Recognition of a ThiS family protein by an antibody Fv

A tail ending in two glycines offers a binder little to hold except backbone. The target here, a ThiS family protein from Actinomycetes, presented such a tail, preceded by prolines and a phenylalanine and surrounded by a mixture of nonpolar and charged groups. All structures and outcomes below were computed, and statements about binding reflect predicted interface quality without experimental support.

Target sequence: MTVVTCRYWGGAKAAAGTESELVAATTLAGVMAEITRRRPADRRFSDVVDACSVLVEGVAVGSRDPASVQLRTRTTVEFLPPFAGG

Starting Fv: VH: EVQLLESGGGLVQPGGSLRLSCAASGFTDNGGSTSWVRQAPGKGLEWVSSIQLYNGRTYYADSVKGRFTISRDNSKNTLYLQMNSLRAEDTAVYYCARVVFLDSSPKVFDIVWGQGTTVTVSS VL: QAVLTQPASLSASPGASASLTCTLRSGINVRYAKIYWYQQKPGSPPQYLLRYKSDSYKQQGSGVPSRFSGSKDASANAGILLISGLQSEDEADYYCMINHDLGQVFGGGTKLTVL

The predicted pose of the binder on its target:
Amino acid sequence: MTVVTCRYWGGAKAAAGTESELVAATTLAGVMAEITRRRPADRRFSDVVDACSVLVEGVAVGSRDPASVQLRTRTTVEFLPPFAGG
Amino acid sequence: EVQLLESGGGLVQPGGSLRLSCAASGFTDNGGSTSWVRQAPGKGLEWVSSIQLYNGRTYYADSVKGRFTISRDNSKNTLYLQMNSLRAEDTAVYYCARVVFLDSSPKVFDIVWGQGTTVTVSS
Amino acid sequence: QAVLTQPASLSASPGASASLTCTLRSGINVRYAKIYWYQQKPGSPPQYLLRYKSDSYKQQGSGVPSRFSGSKDASANAGILLISGLQSEDEADYYCMINHDLGQVFGGGTKLTVL
């Protein structure tokens, strides 16, 4: 089963209530759905995550479709404040 | 409020080196990511490099990878761009641009640009 | 094929509206893009105008008049910068930008002329 590590930085860490968590999912879309499901009715967390830059193994997801981003076990997914200029 | 000032530009021969600086004044304590963006004479904007200050990760455009290094000095709130093996096509005005958070939420931010510093690479 | 395509120029009359397009390359869906807009006047650095992904993710830059707004045209796979009530001071170059692959990509820019 695919298990990834989610890491949260800055305001995302505060909103998540943790620095990291393990998530079972095969796509980035699955990860984002699961971390949101763990925080039901938490509009602040969902809004913060939507604003974040997302890195998969240090590579920015950018404008890619989250459902198209395949993940492997031990992949690190990071949620960071936006990059300057973008 | 927050202002950015680039410096270190000048005239240099091909193969030479320069170090650009981007100093922030009017300091806010939310130093998100910072980027270098350049503009060749009469041309559009081209992203060069970024650093994510929270995790220290650095990113480079393919055209500069291996030749340029972005770094920071936290004690002086200053960002640097070390440019080695300079080429004529690196001739441009170099801007720094920085995310400035307007409150504690990463959703509410502004982007501030410096005035630019000119790099000319010519024999 | 360019990642972002902007028309090189656009003209509009004072008081009218201008709709500036930023078309994404096939294979990049505008739905997932956070589109940033910048204004640059001759001899000056760029200035941040706004960003738009959706009505729940948009933000106006500090001091940017509300007559500047962002949207998307999904059928054209494009981001849109709308400038209403055009003033002579809106004459400038306008750049769109997205995060793509490992970095940032700017469009080629549109020179807006207010006649």
């Amino acid at each position: 089963m695919t298990v990834v590590t989610c890491r949260y930085w800055g305001g995302a860490k505060a909103a998540a209530g943790t620095e990291s968590e393990l998530v079972a999912a095969t796509t980035l879309a699955g990860v984002m759905a699961e971390i949101t499901r763990r925080r039901p009715a938490d509009r602040r967390f969902s809004d913060v995550v939507d604003a974040c830059s997302v890195l998969v193994e240090g590579v920015a997801v950018g404008s890619r479709d989250p459902a198209s981003v395949q993940l492997r076990t031990r992949t690190t997914v990071e949620f960071l404040p936006p990059f300057a200029g973008g | 409020e927050v202002q950015l000032l680039e410096s270190g530009g000048g005239l240099v021969q091909p193969g030479g080196s320069l170090r650009l600086s981007c100093a922030a004044s009017g300091f806010t304590d939310n130093g998100g990511s910072t980027s270098w963006v350049r503009q060749a004479p009469g041309k559009g904007l081209e992203w060069v490099s970024s650093i994510q200050l929270y995790n220290g990760r650095t990113y480079y455009a393919d055209s500069v990878k291996g030749r340029f290094t972005i770094s920071r000095d936290n004690s002086k709130n200053t960002l640097y761009l070390q440019m080695n093996s300079l080429r004529a096509e690196d001739t441009a005005v170099y801007y720094c641009a920085r995310v400035v958070f307007l409150d504690s939420s990463p959703k509410v931010f502004d982007i501030v640009w410096g005035q630019g510093t000119t790099v000319t690479v010519s024999s | 094929q360019a990642v972002l395509t902007q028309p090189a120029s656009l003209s509009a009359s004072p008081g009218a509206s201008a709709s500036l397009t930023c078309t994404l390359r096939s294979g990049i869906n505008v739905r997932y893009a956070k589109i940033y807009w910048y204004q640059q006047k001759p001899g000056s650095p760029p200035q941040y105008l706004l960003r738009y992904k959706s009505d729940s993710y948009k933000q106006q830059g500090s001091g940017v008049p509300s007559r500047f707004s962002g949207s998307k045209d999904a059928s054209a796979n494009a981001g849109i910068l709308l400038i209403s009530g055009l003033q002579s001071e809106d004459e400038a170059d306008y750049y769109c930008m997205i995060n793509h692959d490992l970095g940032q990509v700017f469009g080629g820019g549109t020179k807006l002329t207010v006649l």

Residues are numbered sequentially along each chain, not by an antibody scheme. Binder residues are marked VH or VL, and unmarked residues belong to the target. Each step was made on the working design, the highest ranked up to that point, and compared with it.

The first step was VH G31L + VL Y57H. The glycine, in CDR-H1, had no steady contact with the target, while the tyrosine, in CDR-L2, lay against Asp50 and Ala51. The prediction was a large improvement on the starting Fv, and the variant became the working design. The binder shifted on the target, with VH Leu31 covering Gly10 and Gly11 and forming a backbone-to-backbone hydrogen bond with Gly11. VL His57 hydrogen-bonded to Asp50, and the backbone of VH Leu102 to Arg44, although the salt bridges from VH Lys107 to Asp47 and VL Lys53 to Asp50 were lost. Glycines allow a nonpolar side chain to approach closely, and histidine can donate a hydrogen bond to a carboxylate, so either substitution could have contributed.

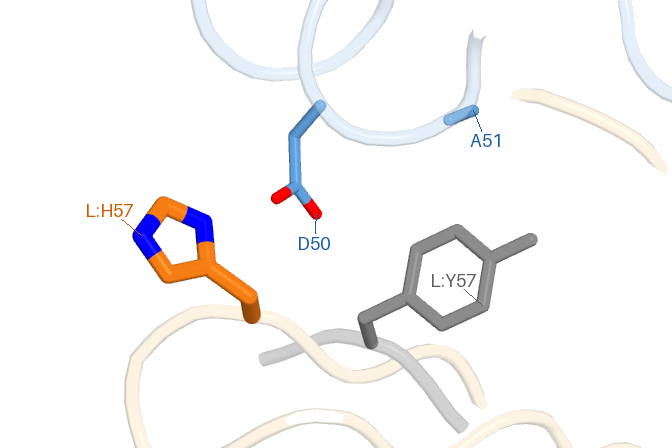
VL Y57H beside Asp50 and Ala51, with the old side chain in gray, the new one in orange and target residues in blue. Here and below, any dashes link polar atoms that lie close in one sampled model; the discussion ignores those that don't recur across predictions.

The second step was VH S105P + VL R31G. The serine, in CDR-H3, hydrogen-bonded to Asp47, and the arginine, in CDR-L1, made no lasting contact. Predicted affinity worsened sharply, and the pair was dropped. The variant could not be placed reliably on the target. Proline lacks a hydrogen-bond donor and glycine loosens a loop, but without a dependable structure these remained only possible causes.

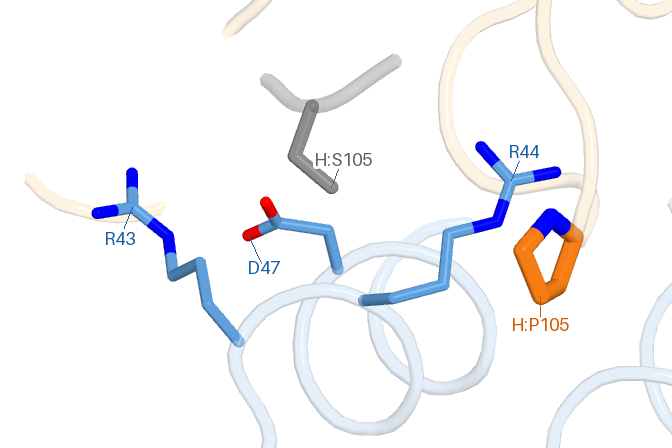
VH S105P near Arg43, Arg44 and Asp47, with the variant laid onto the earlier design's pose.

Next came VL Q104P in CDR-L3, where the glutamine touched Phe83 and hydrogen-bonded to its backbone. Against the working design, the variant roughly tied on predicted affinity, and it was not adopted. Proline kept the contact with Phe83 without the hydrogen bond, and VL Leu102 left Ala60. The glutamine's bond apparently added little on balance.

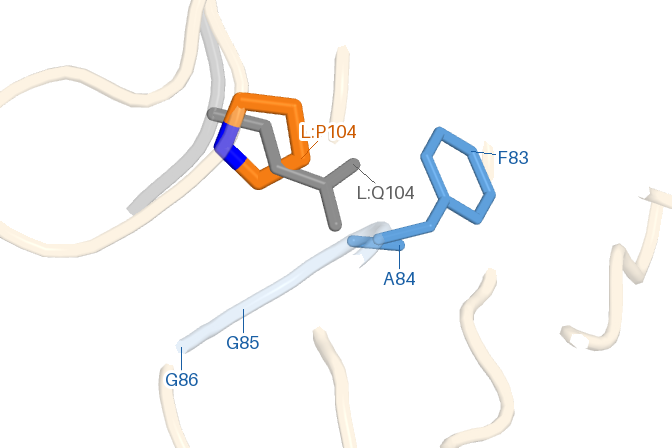
VL Q104P beside Phe83, Ala84, Gly85 and Gly86.

The fourth step, VH Y54I, replaced a CDR-H2 tyrosine that spanned Trp9, Gly10, Leu80 and Pro81. The variant's computed affinity appeared lower than that of the working design, so the tyrosine stayed. Isoleucine reached only Trp9 and Gly10. VH Gln52 gained a hydrogen bond to the Pro81 backbone, but VH Leu31 lost its bond to Gly11. A broad ring probably bridged these separate stretches of the target better than a short, branched side chain could.

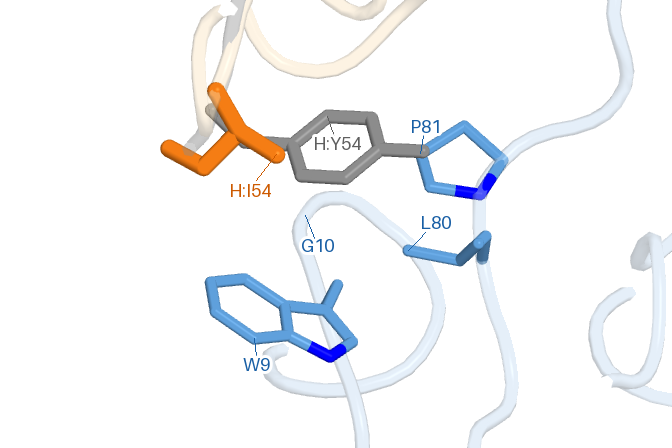
VH Y54I with Trp9, Gly10, Leu80 and Pro81.

VH Y54P + VL K34S changed the same tyrosine along with a CDR-L1 lysine that hydrogen-bonded to the backbone of Asp50 and Cys52. The upshot was a variant expected to bind less well, and it was set aside. Proline touched Trp9 alone, serine found no regular partner, and VH Leu31 came away from Gly10 and Gly11. Both new side chains seemed too short to do the work of the old ones, though their shares of the loss could not be separated.

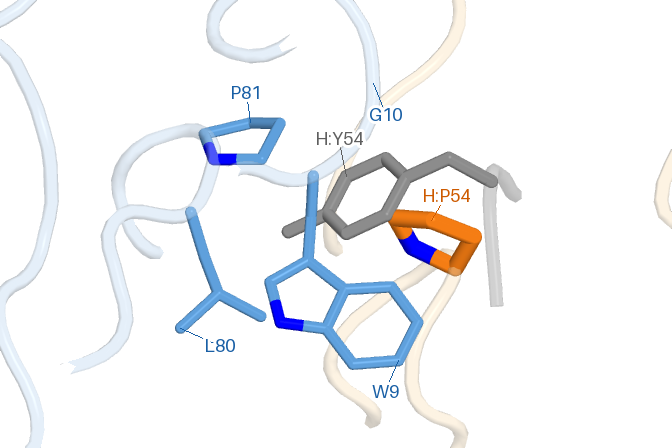
VH Y54P with Trp9, Gly10, Leu80 and Pro81.

The sixth step, VH S50T + VH N55R, altered two CDR-H2 residues, a serine resting on Phe83 and an asparagine resting on Trp9. The model showed a large regression from the working design, and neither substitution was kept. No trustworthy arrangement of the complex emerged. Larger side chains may have crowded the target's aromatic rings, but there were no contacts from which to judge.

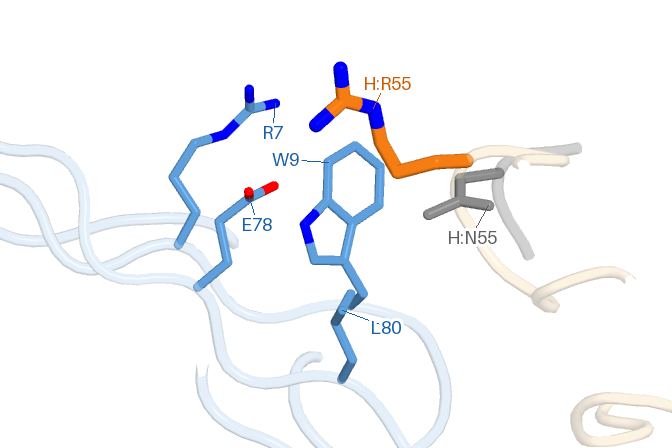
VH N55R near Arg7, Trp9, Glu78 and Leu80, with the variant laid onto the earlier design's pose.

VL Y32V + VL L102Y followed. The CDR-L1 tyrosine lay along Ser63, Arg64, Asp65 and Pro66 and hydrogen-bonded to Asp65, while the CDR-L3 leucine touched Ala60. Computed affinity worsened greatly, leaving the working design unchanged. VL Tyr102 still met Ala60, but VL Val32 touched only Asp65 and made no hydrogen bond. Reduced coverage of this target loop was the more visible explanation, although a cost from the bulkier CDR-L3 residue could not be excluded.

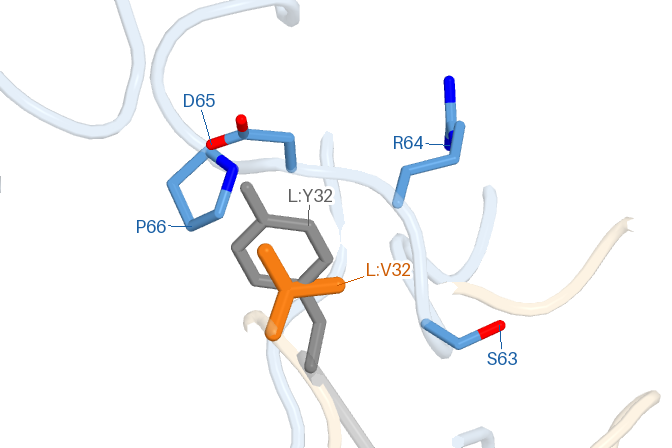
VL Y32V beside Ser63, Arg64, Asp65 and Pro66.

The eighth step was VH S33M. This CDR-H1 serine hydrogen-bonded to the Pro82 backbone and sat against Phe83. Against the working design, the variant lost heavily on predicted affinity and was discarded. Methionine merely grazed Phe83, Ala84 and Gly85, while VH Gln52 lost Phe83 and VH Leu31 lost Gly11. A long side chain with no hydroxyl probably both forfeited the hydrogen bond and kept the tail from seating closely.

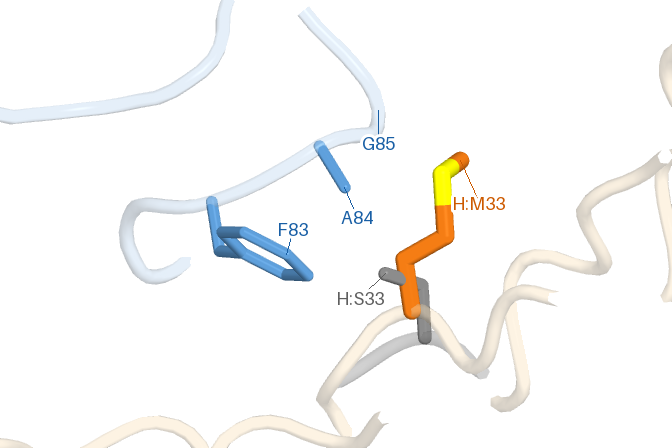
VH S33M near Phe83, Ala84 and Gly85, with the old binder laid onto the new pose.

VH D103G + VL R51A removed two charges. The CDR-H3 aspartate only brushed Arg44, whereas the framework arginine formed a salt bridge with Asp50 and touched Ala51. Modelled affinity appeared far lower than that of the working design, and both residues were retained. Neither replacement held a steady contact. The binder moved, bringing VH Tyr54 to Leu55 and Glu78 and taking VH Leu31 off Gly10 and Gly11. Loss of the salt bridge was a plausible cause, but a more flexible CDR-H3 might also have mattered.

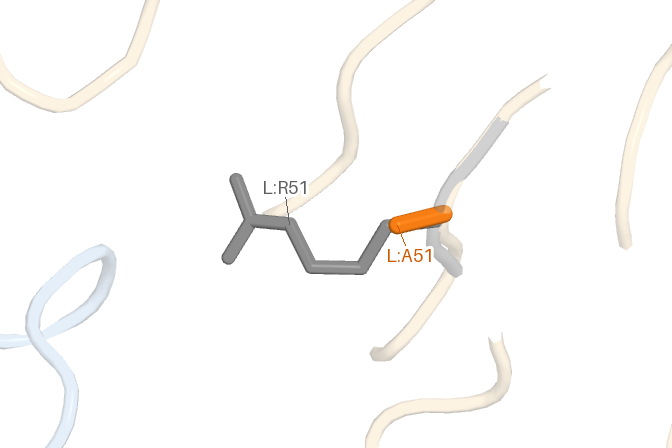
VL R51A, with the old binder laid onto the new pose and no target residue close enough to be drawn.

The tenth step, VL K34E, reversed the charge of the lysine that bonded to the backbone of Asp50 and Cys52. In short, this variant was predicted to bind far worse, and it went no further. Its position on the target could not be established. Glutamate cannot ordinarily donate hydrogen bonds to carbonyl oxygens and would probably be repelled by Asp50. The earlier result with serine was also consistent with a need for a long, positive donor here.

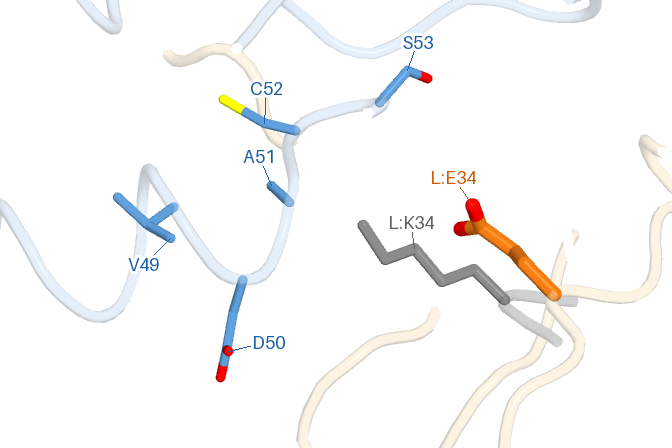
VL K34E with Val49, Asp50, Ala51, Cys52 and Ser53.

VL I28L + VL Y32K changed a CDR-L1 isoleucine that scarcely reached Ser63, together with the tyrosine covering Ser63 through Pro66. The computed result was a severe regression from the working design, and the pair was rejected. Again no reliable complex was obtained. Both variants lacking VL Tyr32 had fared badly, which suggested that its ring and hydroxyl suited this loop, although neither changed it alone.

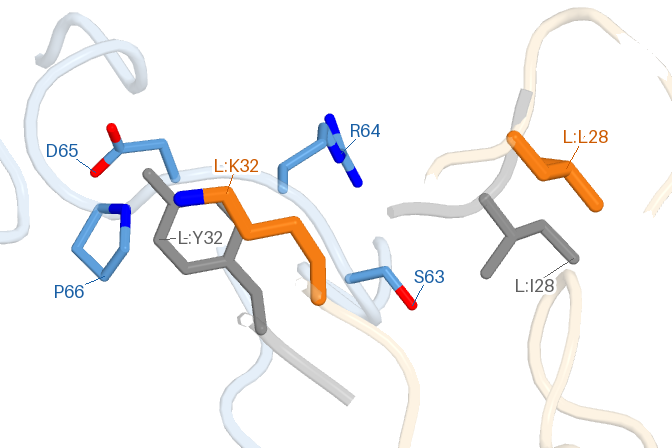
VL I28L + VL Y32K near Ser63, Arg64, Asp65 and Pro66.

The twelfth step was VH Y54I + VH S104W. The tyrosine bridged Trp9 and Gly10 to Leu80 and Pro81, and the CDR-H3 serine hydrogen-bonded through its backbone to Arg44. Predicted affinity fell steeply, and the working design stood. In a shifted complex, isoleucine touched Trp9, Leu80 and Pro81, and tryptophan lay against Arg44 without the hydrogen bond. New contacts formed with Gly58, Phe83 and Gly85, but VH Leu31 lost Gly10 and Gly11. Since VH Y54I alone had cost less, the tryptophan probably added to the damage, perhaps by displacing the binder with its bulk.

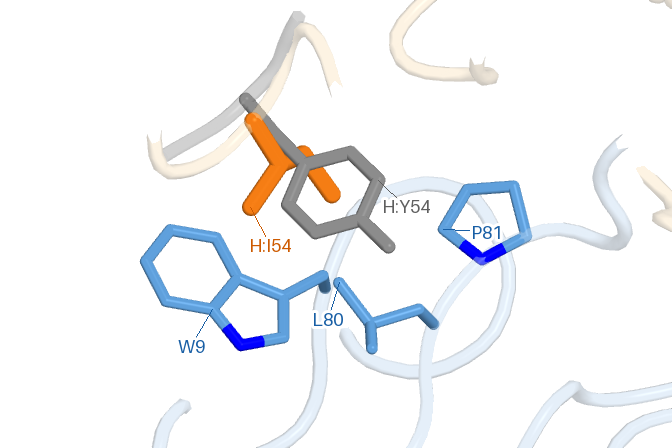
VH Y54I near Trp9, Leu80 and Pro81, with the old binder laid onto the new pose.

VH S33N + VH R57G replaced the serine at Pro82 and Phe83 and a CDR-H2 arginine that formed a salt bridge with Glu78. Against the working design, the variant lost on computed affinity and was not kept. Asparagine stayed on Phe83 and bonded to the backbone of both Pro81 and Pro82, and contacts with Leu80 and Ser63 appeared elsewhere. However, glycine left Glu78 without its partner, and VH Leu31 again parted from Gly10 and Gly11. These losses presumably outweighed the added hydrogen bonding, and the effect of asparagine alone remained unknown.

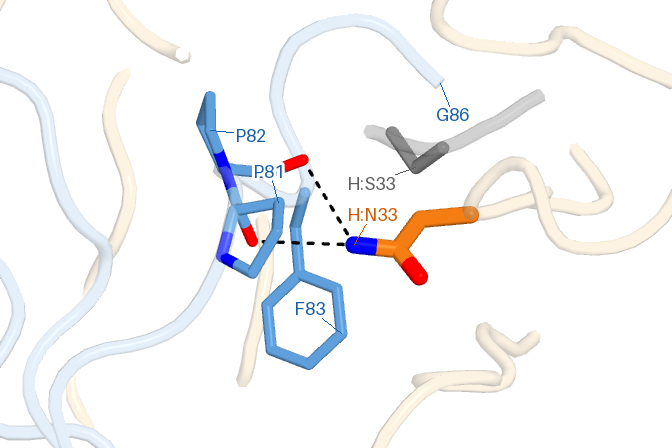
VH S33N with Pro81, Pro82, Phe83 and Gly86.

The fourteenth step, VH I111T, changed a CDR-H3 isoleucine in contact with Ala84. The variant's predicted affinity appeared higher, and it became the working design. Threonine hydrogen-bonded to the Gly85 backbone, and VH Val99 gained contact with Phe83. Threonine keeps the branching of isoleucine in a smaller side chain with a hydroxyl, which likely suited the exposed peptide groups of the glycine tail.

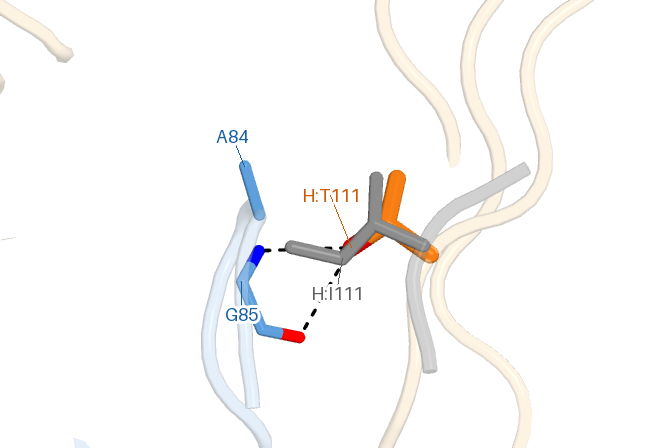
VH I111T beside Ala84 and Gly85.

VL N99D + VL Q104P came next, both in CDR-L3. The asparagine made only glancing contact with Ser53 and Phe83, and the glutamine now simply rested on Phe83. The upshot was a variant expected to bind better, and both substitutions were carried forward. VL Asp99 hydrogen-bonded to Ser53, and both new residues lay against Phe83. VH Ser33 no longer pressed on Phe83, nor VH Leu31 on Gly11, but the backbone bond to Gly11 survived. A carboxylate is a good acceptor for a serine hydroxyl, and the proline alone had earlier been neutral, so the aspartate was the likelier contributor. That comparison involved a different working design, however, and the two may have acted together.

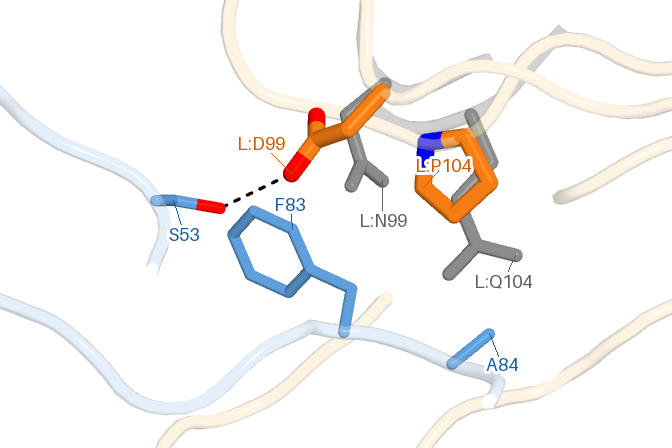
VL N99D + VL Q104P with Ser53, Phe83 and Ala84.

The sixteenth step was VH Q52E + VH D110G. The CDR-H2 glutamine touched Phe83, and the CDR-H3 aspartate skimmed Gly85 and Gly86. The prediction was a regression from the working design, and the pair was left out. Glutamate met Leu80 instead of Phe83, while glycine remained at the fringe of the tail. VH Ser35 gained a bond to the Phe83 backbone, but VH Phe109 and VL Arg51 lost Gly86, and VL Lys34 lost its bond to Ala51. A looser hold on the end of the tail may have been responsible, with either substitution a possible cause.

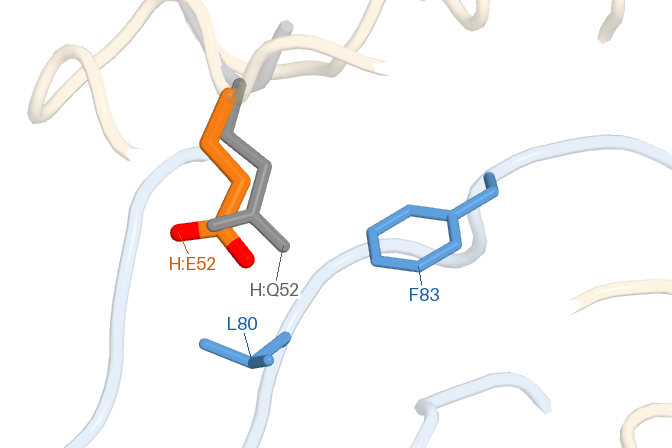
VH Q52E beside Leu80 and Phe83.

The best design overall was that of the fifteenth step, carrying VH G31L + VH I111T + VL Y57H + VL N99D + VL Q104P. It was predicted to bind far better than the starting Fv, and its interface was modelled with confidence.

Final Fv: VH: EVQLLESGGGLVQPGGSLRLSCAASGFTDNLGSTSWVRQAPGKGLEWVSSIQLYNGRTYYADSVKGRFTISRDNSKNTLYLQMNSLRAEDTAVYYCARVVFLDSSPKVFDTVWGQGTTVTVSS VL: QAVLTQPASLSASPGASASLTCTLRSGINVRYAKIYWYQQKPGSPPQYLLRYKSDSHKQQGSGVPSRFSGSKDASANAGILLISGLQSEDEADYYCMIDHDLGPVFGGGTKLTVL

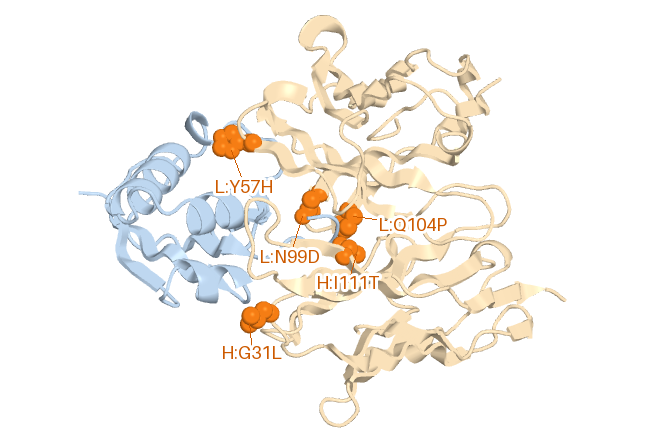
The whole final complex, with the target in pale blue, the binder in pale orange and side chains that differ from the start as orange spheres.

Taken together, the predictions favored a binder that enclosed the target's tail and met its backbone with hydroxyl groups: VH Ser33 at Pro82, and VH Thr111 and VL Tyr38 at Gly85. Phe83 was surrounded by VH Ser50, VH Gln52, VH Tyr59, VH Val99, VL Asp99 and VL Pro104, while VH Phe101 and VH Phe109 covered the surface around Gly11 and Val48. Broad aromatic side chains appeared to suit the flanking patches, with VH Tyr54 between Trp9 and Pro81 and VL Tyr32 along the Asp65 loop. VH Leu31 lay on Gly10, and its backbone bond to Gly11 was missing from many of the poorer variants.

Among polar groups, the predictions favored donors and positive charge around Asp50, supplied by VL Lys34, VL Arg51 and VL His57, together with VH Arg57 opposite Glu78, an acceptor at VL Asp99 for Ser53, and CDR-H3 hydrogen bonds to Arg44 and Asp47. The clearest things to avoid, each seen in isolation, were a long nonpolar side chain in place of VH Ser33, an acid in place of VL Lys34 and a smaller aliphatic residue in place of VH Tyr54. Paired substitutions argued, less directly, against removing VL Tyr32 or the salt-bridging arginines, and against putting bulk at VH Ser104 or proline at VH Ser105.